Changing a nanobody against a gamma-butyrobetaine hydroxylase-like domain

The surface covered by this nanobody (VHH) was built around an acidic strand near the target's N-terminus, with a patch of mostly nonpolar side chains beside it. The target was a gamma-butyrobetaine hydroxylase-like N-terminal domain-containing protein from unclassified Chloroflexota, and its sequence may represent one domain of that protein. Every structure and binding outcome described here was computed, and none was measured.

Target sequence: MEPEEIEVDRPKAEIRIKWNDGHAGYTELSTLRWNCPCAACKGEMGQPGRLAFINRLNPEETRLSRLEAVGLYALKPVWEDGHETGLYTYEHLRDLCQCEECMAAKPGKFKNRRLVG

Starting nanobody: QVQLVETGGGLVQAGGSLRLSCAASGRTSNIYSMAWFRQAPGTEREFVALIKRDGSTEYADSVKGRFVISRDNDKNMAYLQMNSLKSEDTAIYYCGATRFLIITSGGGPVYFSYWGQGTQVTVSS

Backbone model:
């Protein structure tokens, strides 16, 4: 599946996605940043990344400067703190959906939400 | 792997009309939206109009009521009918196409995947 429309809602601090299979959902910008898949954030080769050692993000780390498409398969957030190394595949973005239907299908997935501020 | 070619630009007197065409070729099956943008010398490229797969449209305020965007999905064509032209409509007009739209709340589209080379529209007074 692929997105058809992505809205960056700065007042609500979320991205809303309409998918080509008819699903419409959203992901909070803080959730997106806490799940950054890049090596520095998530880690690699069995080593934990930065996000494993903190419990709070700064506000600028969860505000987007822009959102870019990468190839035919991913989006790259560019955050106001200058971070832009996370490439989110469409499958990953779909897995991060926080709409009522998706959260009911994945109980407990977001129970350990991390702090901002 | 989508190519866009604009045609129909030219010189027209103020108050006149022109119709621009944009032909898409290549891997066109994934095009969700087609659009027209324009750029006058010394300015940034600005949004003019878009049309989605389902036929719904959006327009910049400066062209509402004067311009009409349409598409022919079978021919992979988009059209911009420009009526009641003004000298401030003088610009290079670019066709854009995208697999999906990225929209900022309260604003227009901020991402398009493919662009044409542009066609000049000149409105003389």

Residues are numbered sequentially along each chain, without an antibody numbering scheme. In the starting model, the nanobody's CDR3 ran alongside the target strand, with L101, I103 and S105 making backbone hydrogen bonds to target E4, I6 and V8. Nanobody Y32 in CDR1 and K52 and R53 in CDR2 met target E4 and E5, while R99, F100 and Y111 in CDR3 reached neighbouring residues. A script chose the changes, and each mutant was compared with the parent sequence, meaning the best design up to that point.

1. Under K52D and L101M, the interface was predicted to become much weaker. In the parent, K52 had formed a salt bridge with target E5, and L101 had rested against that same glutamate while its backbone paired with E4 and I6. The mutant could not be placed reliably on the target. An aspartate at 52 would be expected to repel E5, but this pair of changes could not show how much that mattered.

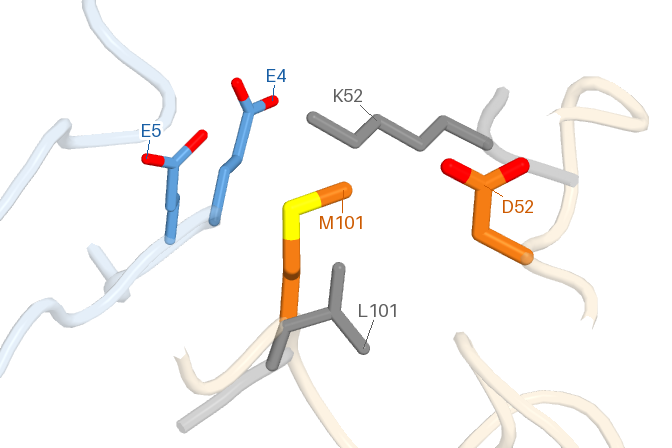
Nanobody changes K52D and L101M beside target E4 and E5, with old side chains in gray, new ones in orange and target residues in blue. In every panel, a dashed line is a polar contact in that particular model; the text goes by what most predictions agree on, which may be fewer bonds.

2. Following L101M alone, the complex showed greatly impaired predicted binding. Again there was no trustworthy model, so the methionine was enough to cause a large loss with K52 still present. Methionine is hydrophobic like leucine but unbranched and more flexible, and it may have supported the backbone pairing with target E4 and I6 less well.

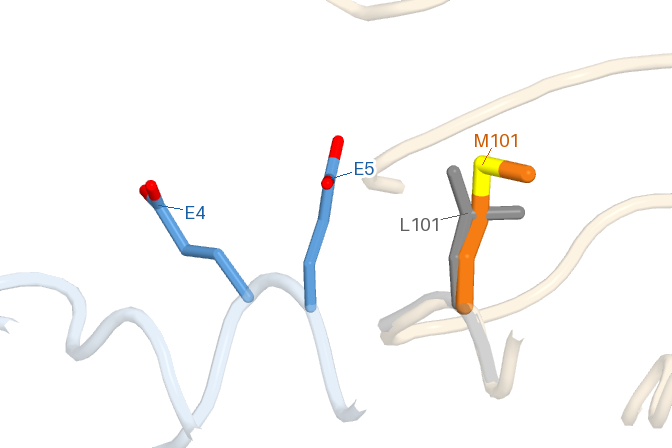
The L101M change with target E4 and E5.

3. Introducing L101I was predicted to lower binding sharply. Isoleucine kept the backbone hydrogen bonds to target E4 and I6 but lost leucine's contact with E5. The two side chains differ only in where they branch, which suggested that this position was sensitive to shape. One lost contact hardly explained so large a drop, however.

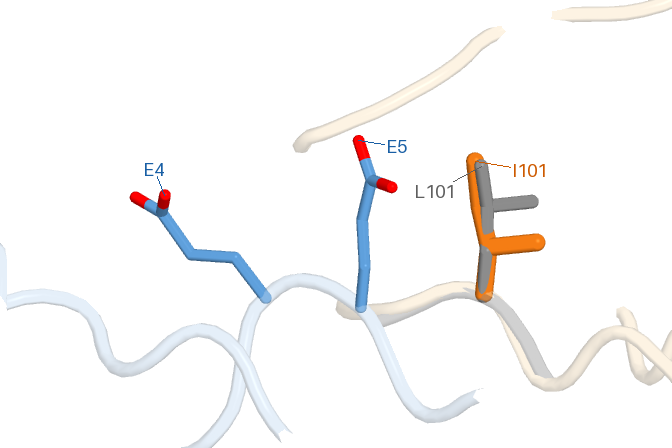
The L101I change with target E4 and E5.

4. Under I102L and T104R, the modelled interface became far weaker. Both CDR3 residues had made only light contact, I102 with target I6, V8 and L67, and T104 with target V8 and R10. The mutant's position on the target was uncertain. Arginine would have brought a positive charge close to R10, and leucine might have fitted the nonpolar patch differently, but their effects could not be separated.

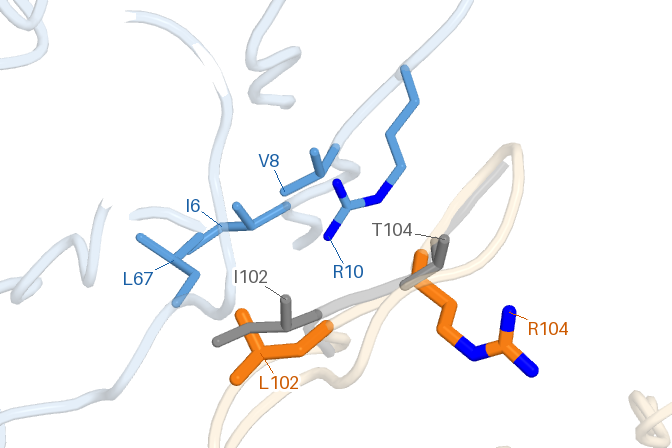
Changes I102L and T104R near target I6, V8, R10 and L67.

5. Following I102P, predicted binding was severely impaired. The glancing contacts of I102 with target I6, V8 and L67 gave way to a model too uncertain to interpret. Position 102 lay between two residues that paired with the target backbone. Isoleucine suits an extended strand, whereas proline's ring restricts the backbone, so the change probably disturbed the geometry its neighbours needed.

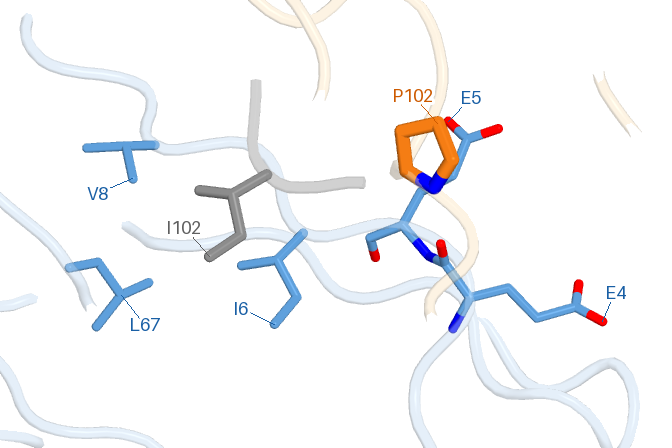
The I102P mutant laid onto the earlier design's pose, with target E4, E5, I6, V8 and L67.

6. Introducing L101F was expected to lower binding greatly. Leucine had lain against target E5 and paired with E4 and I6, but with phenylalanine no dependable arrangement emerged. A flexible chain, an isomer and an aromatic ring had now all fared poorly here. The likeliest reading was that leucine's particular shape mattered more than hydrophobicity alone.

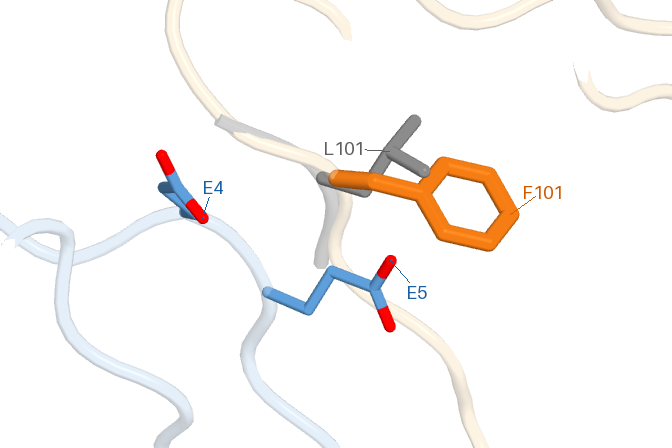
The L101F change with target E4 and E5.

7. Under T104D, the interface was predicted to become stronger. Threonine had only brushed target V8 and R10, whereas aspartate lay against R10 and formed a salt bridge with it. Although the target strand was acidic, the residue just beyond it was basic, and matching that local charge probably accounted for the gain. T104D was carried forward into the parent sequence.

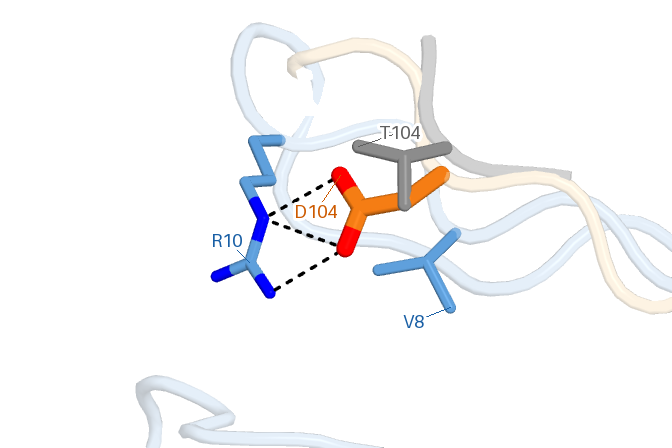
The T104D change near target V8 and R10.

8. Following Y32H, the complex showed impaired predicted binding. In CDR1, tyrosine had contacted target E4 and E5 and hydrogen-bonded to E5. Histidine kept only the packing against E5. Its smaller ring apparently could not span both glutamates or reach as far as the tyrosine hydroxyl, and the parent retained Y32.

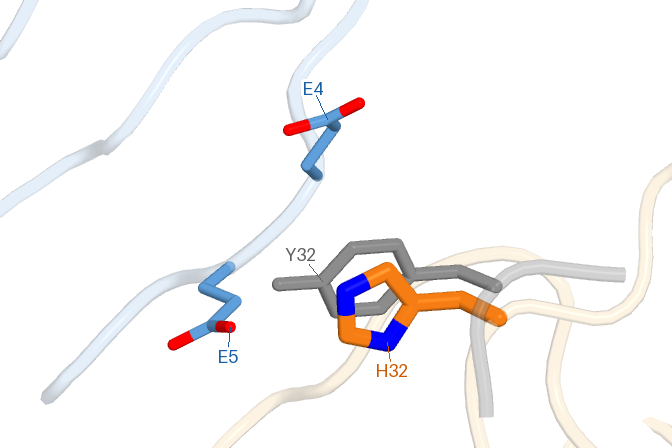
The Y32H change with target E4 and E5.

9. Introducing R99W, L101G and Y111I was predicted to lower binding steeply. In the parent, R99 had formed a salt bridge with target E2 and touched L72, L101 had paired with the target strand, and Y111 had rested on target A69. The mutant yielded no credible placement. Losing leucine for a flexible glycine was a plausible cause, given the earlier results at 101, but the other changes may have contributed.

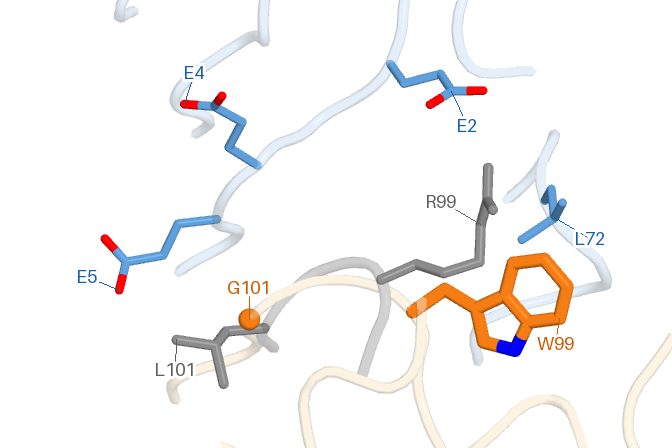
Changes L101G and R99W near target E2, E4, E5 and L72.

10. Under I103T and G108Y, the computed interface became stronger. Threonine preserved the backbone hydrogen bonds that I103 had made to target I6 and V8; like isoleucine, it branches at the beta carbon and suits a strand. Position 108 had no consistent contact with the target before or after. Elsewhere, nanobody D104 gained contact with target V8, and L101 lost its contact with E5. These shifts did not clearly explain the gain, and neither change could be credited alone. Both entered the parent sequence.

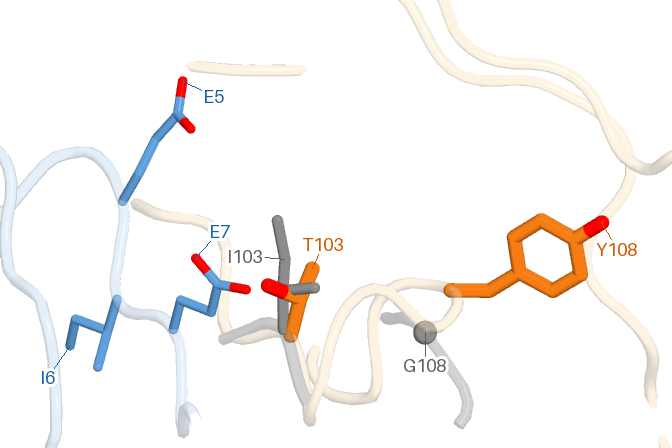
Changes I103T and G108Y, with target E5, I6 and E7.

11. Following L101K, modelled binding was heavily impaired. The parent's leucine had paired with target E4 and I6 through its backbone, but the lysine mutant had no well-defined position on the target. A positive charge near glutamates evidently did not make up for the leucine. Since L101 no longer touched E5 in this parent, its role may have lain more in shaping CDR3 than in direct packing.

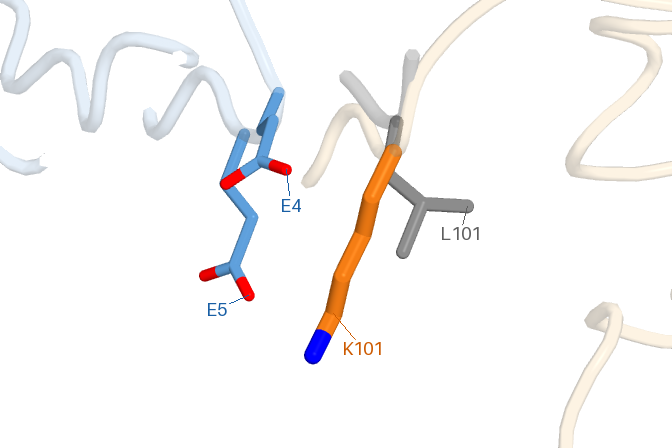
The L101K change with target E4 and E5.

12. Introducing S33A, F100I and V110I was predicted to raise binding. In this parent, F100 had touched target P3, E4, I6, A69, L75 and Y90, and the smaller isoleucine kept P3, I6 and Y90. Position 33 in CDR1 remained without lasting target contact, while I110 in CDR3 newly grazed target V8. Nanobody L101 regained target E5, I102 settled against L67, and Y111 reached E68. At the far end of the strand, nanobody D104 stopped packing against V8 and R10, and S105 lost a hydrogen bond to the R10 backbone. A smaller residue at 100 may have let CDR3 seat differently, though no mutant tested it alone. All three changes were carried forward.

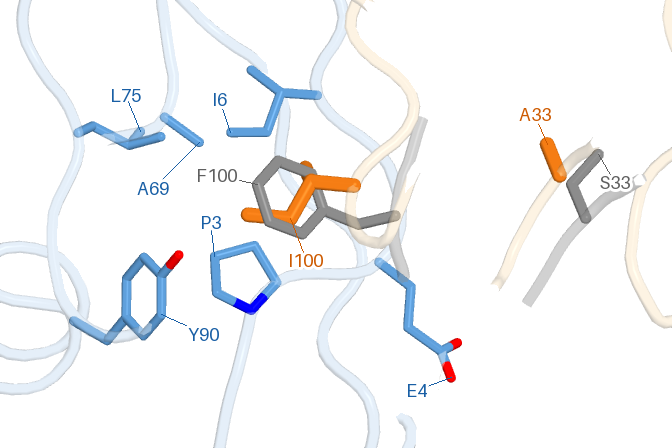
Changes F100I and S33A, with target P3, E4, I6, A69, L75 and Y90.

13. Under Y32V, I100R and Y111D, the interface was expected to become much weaker. Valine touched only target E4, losing tyrosine's packing and hydrogen bond with E5. Arginine kept the contacts with target P3, I6 and Y90 and added a hydrogen bond to Y90, but put a charge in largely nonpolar surroundings. Y111 had lain against target E68 and A69 and hydrogen-bonded to the A69 backbone, whereas aspartate merely skimmed A69. Nanobody R99 also lost E2 and L72, and L101 lost E5. Renewed contacts from D104 and S105 around target V8 and R10 apparently could not offset the combined losses.

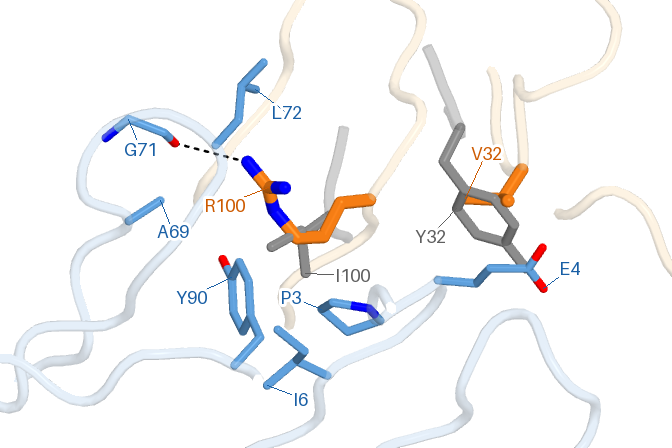
Changes I100R and Y32V, with target P3, E4, I6, A69, G71, L72 and Y90.

14. Following R99Y and S105N, the complex showed essentially unchanged predicted binding. Tyrosine kept the contact with target L72 but gave up the salt bridge with E2. Asparagine preserved the backbone pairing with target V8, and added contact with D9 and a hydrogen bond to the R10 backbone. The loss and gains may have cancelled, or each may have mattered little. Neither change was kept.

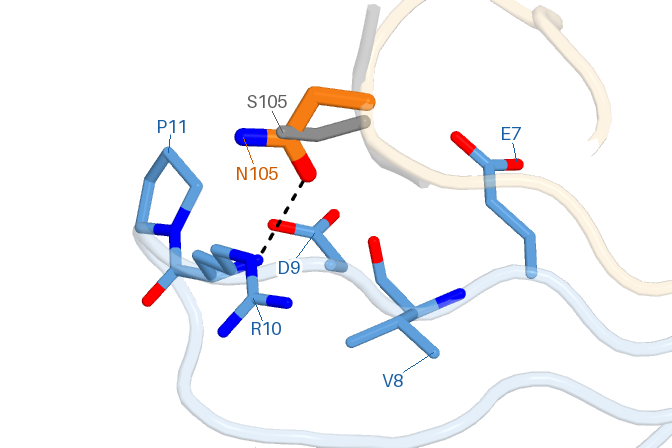
The S105N change with target E7, V8, D9, R10 and P11.

15. Introducing I102D, D104L and I110L was predicted to lower binding greatly. I102 had nestled against target I6, L67 and E68, but aspartate instead touched V8 and formed a salt bridge with R10. D104 had only grazed target E7 and V8 in this parent, and I110 only V8; neither leucine held a lasting contact. The nanobody shifted, with Y32 and K52 losing contacts at target E4 and E5 and gaining them at E7. A charge at 102 may have been unable to stay in the nonpolar patch, although the changes were not separated. The parent sequence stood.

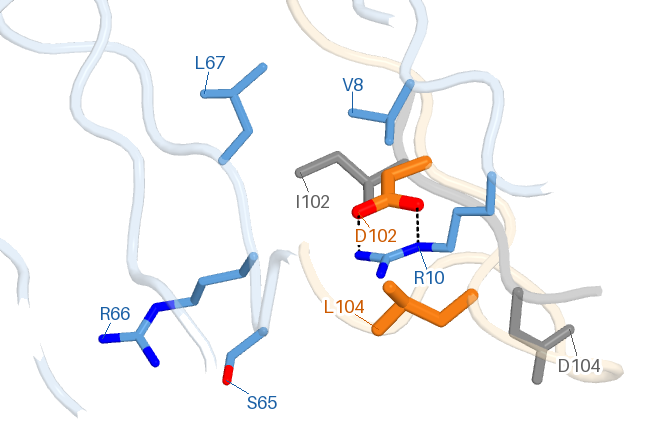
Changes I102D and D104L, with the old nanobody laid onto the new pose and target V8, R10, S65, R66 and L67 drawn.

The best design overall was mutant 12, carrying S33A, F100I, I103T, T104D, G108Y and V110I. It was predicted to bind far better than the starting nanobody, and its interface was modelled with confidence.

Final nanobody: QVQLVETGGGLVQAGGSLRLSCAASGRTSNIYAMAWFRQAPGTEREFVALIKRDGSTEYADSVKGRFVISRDNDKNMAYLQMNSLKSEDTAIYYCGATRILITDSGGYPIYFSYWGQGTQVTVSS

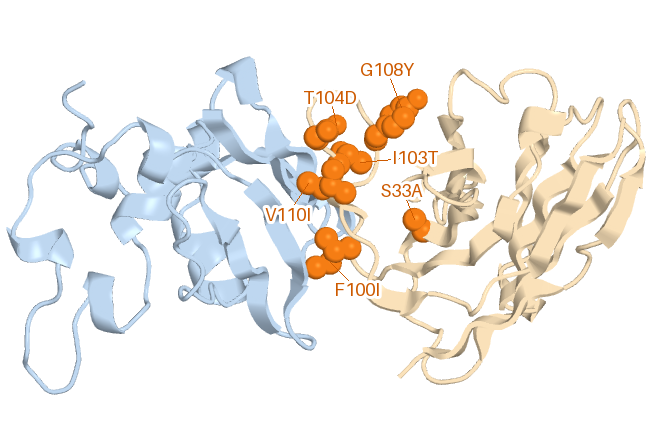
The whole final complex, with the target in pale blue, the nanobody in pale orange and side chains that differ from the start as orange spheres.

The predictions favored a CDR3 that paired with target E4, I6 and V8 through the backbone of nanobody positions 101, 103 and 105. Leucine was preferred at 101, and threonine was accommodated at 103. Isoleucines at 100 and 102 covered the patch around target P3, I6, L67 and Y90. Tyrosines at 32 and 111 supplied both packing and hydrogen bonds, to target E5 and A69 respectively. Basic K52 and R53 complemented target E5 and E4, while the salt bridge from R99 to E2 appeared replaceable, at least alongside S105N. Aspartate was favored over threonine at 104, near target R10, although its salt bridge was absent from the final model.

The predictions argued most clearly against replacing L101, even conservatively, and against proline at 102 or histidine at 32. Charges at 100 or 102, aspartate at 52, arginine at 104 and loss of Y111 also accompanied much weaker predicted binding, but only in combination with other changes.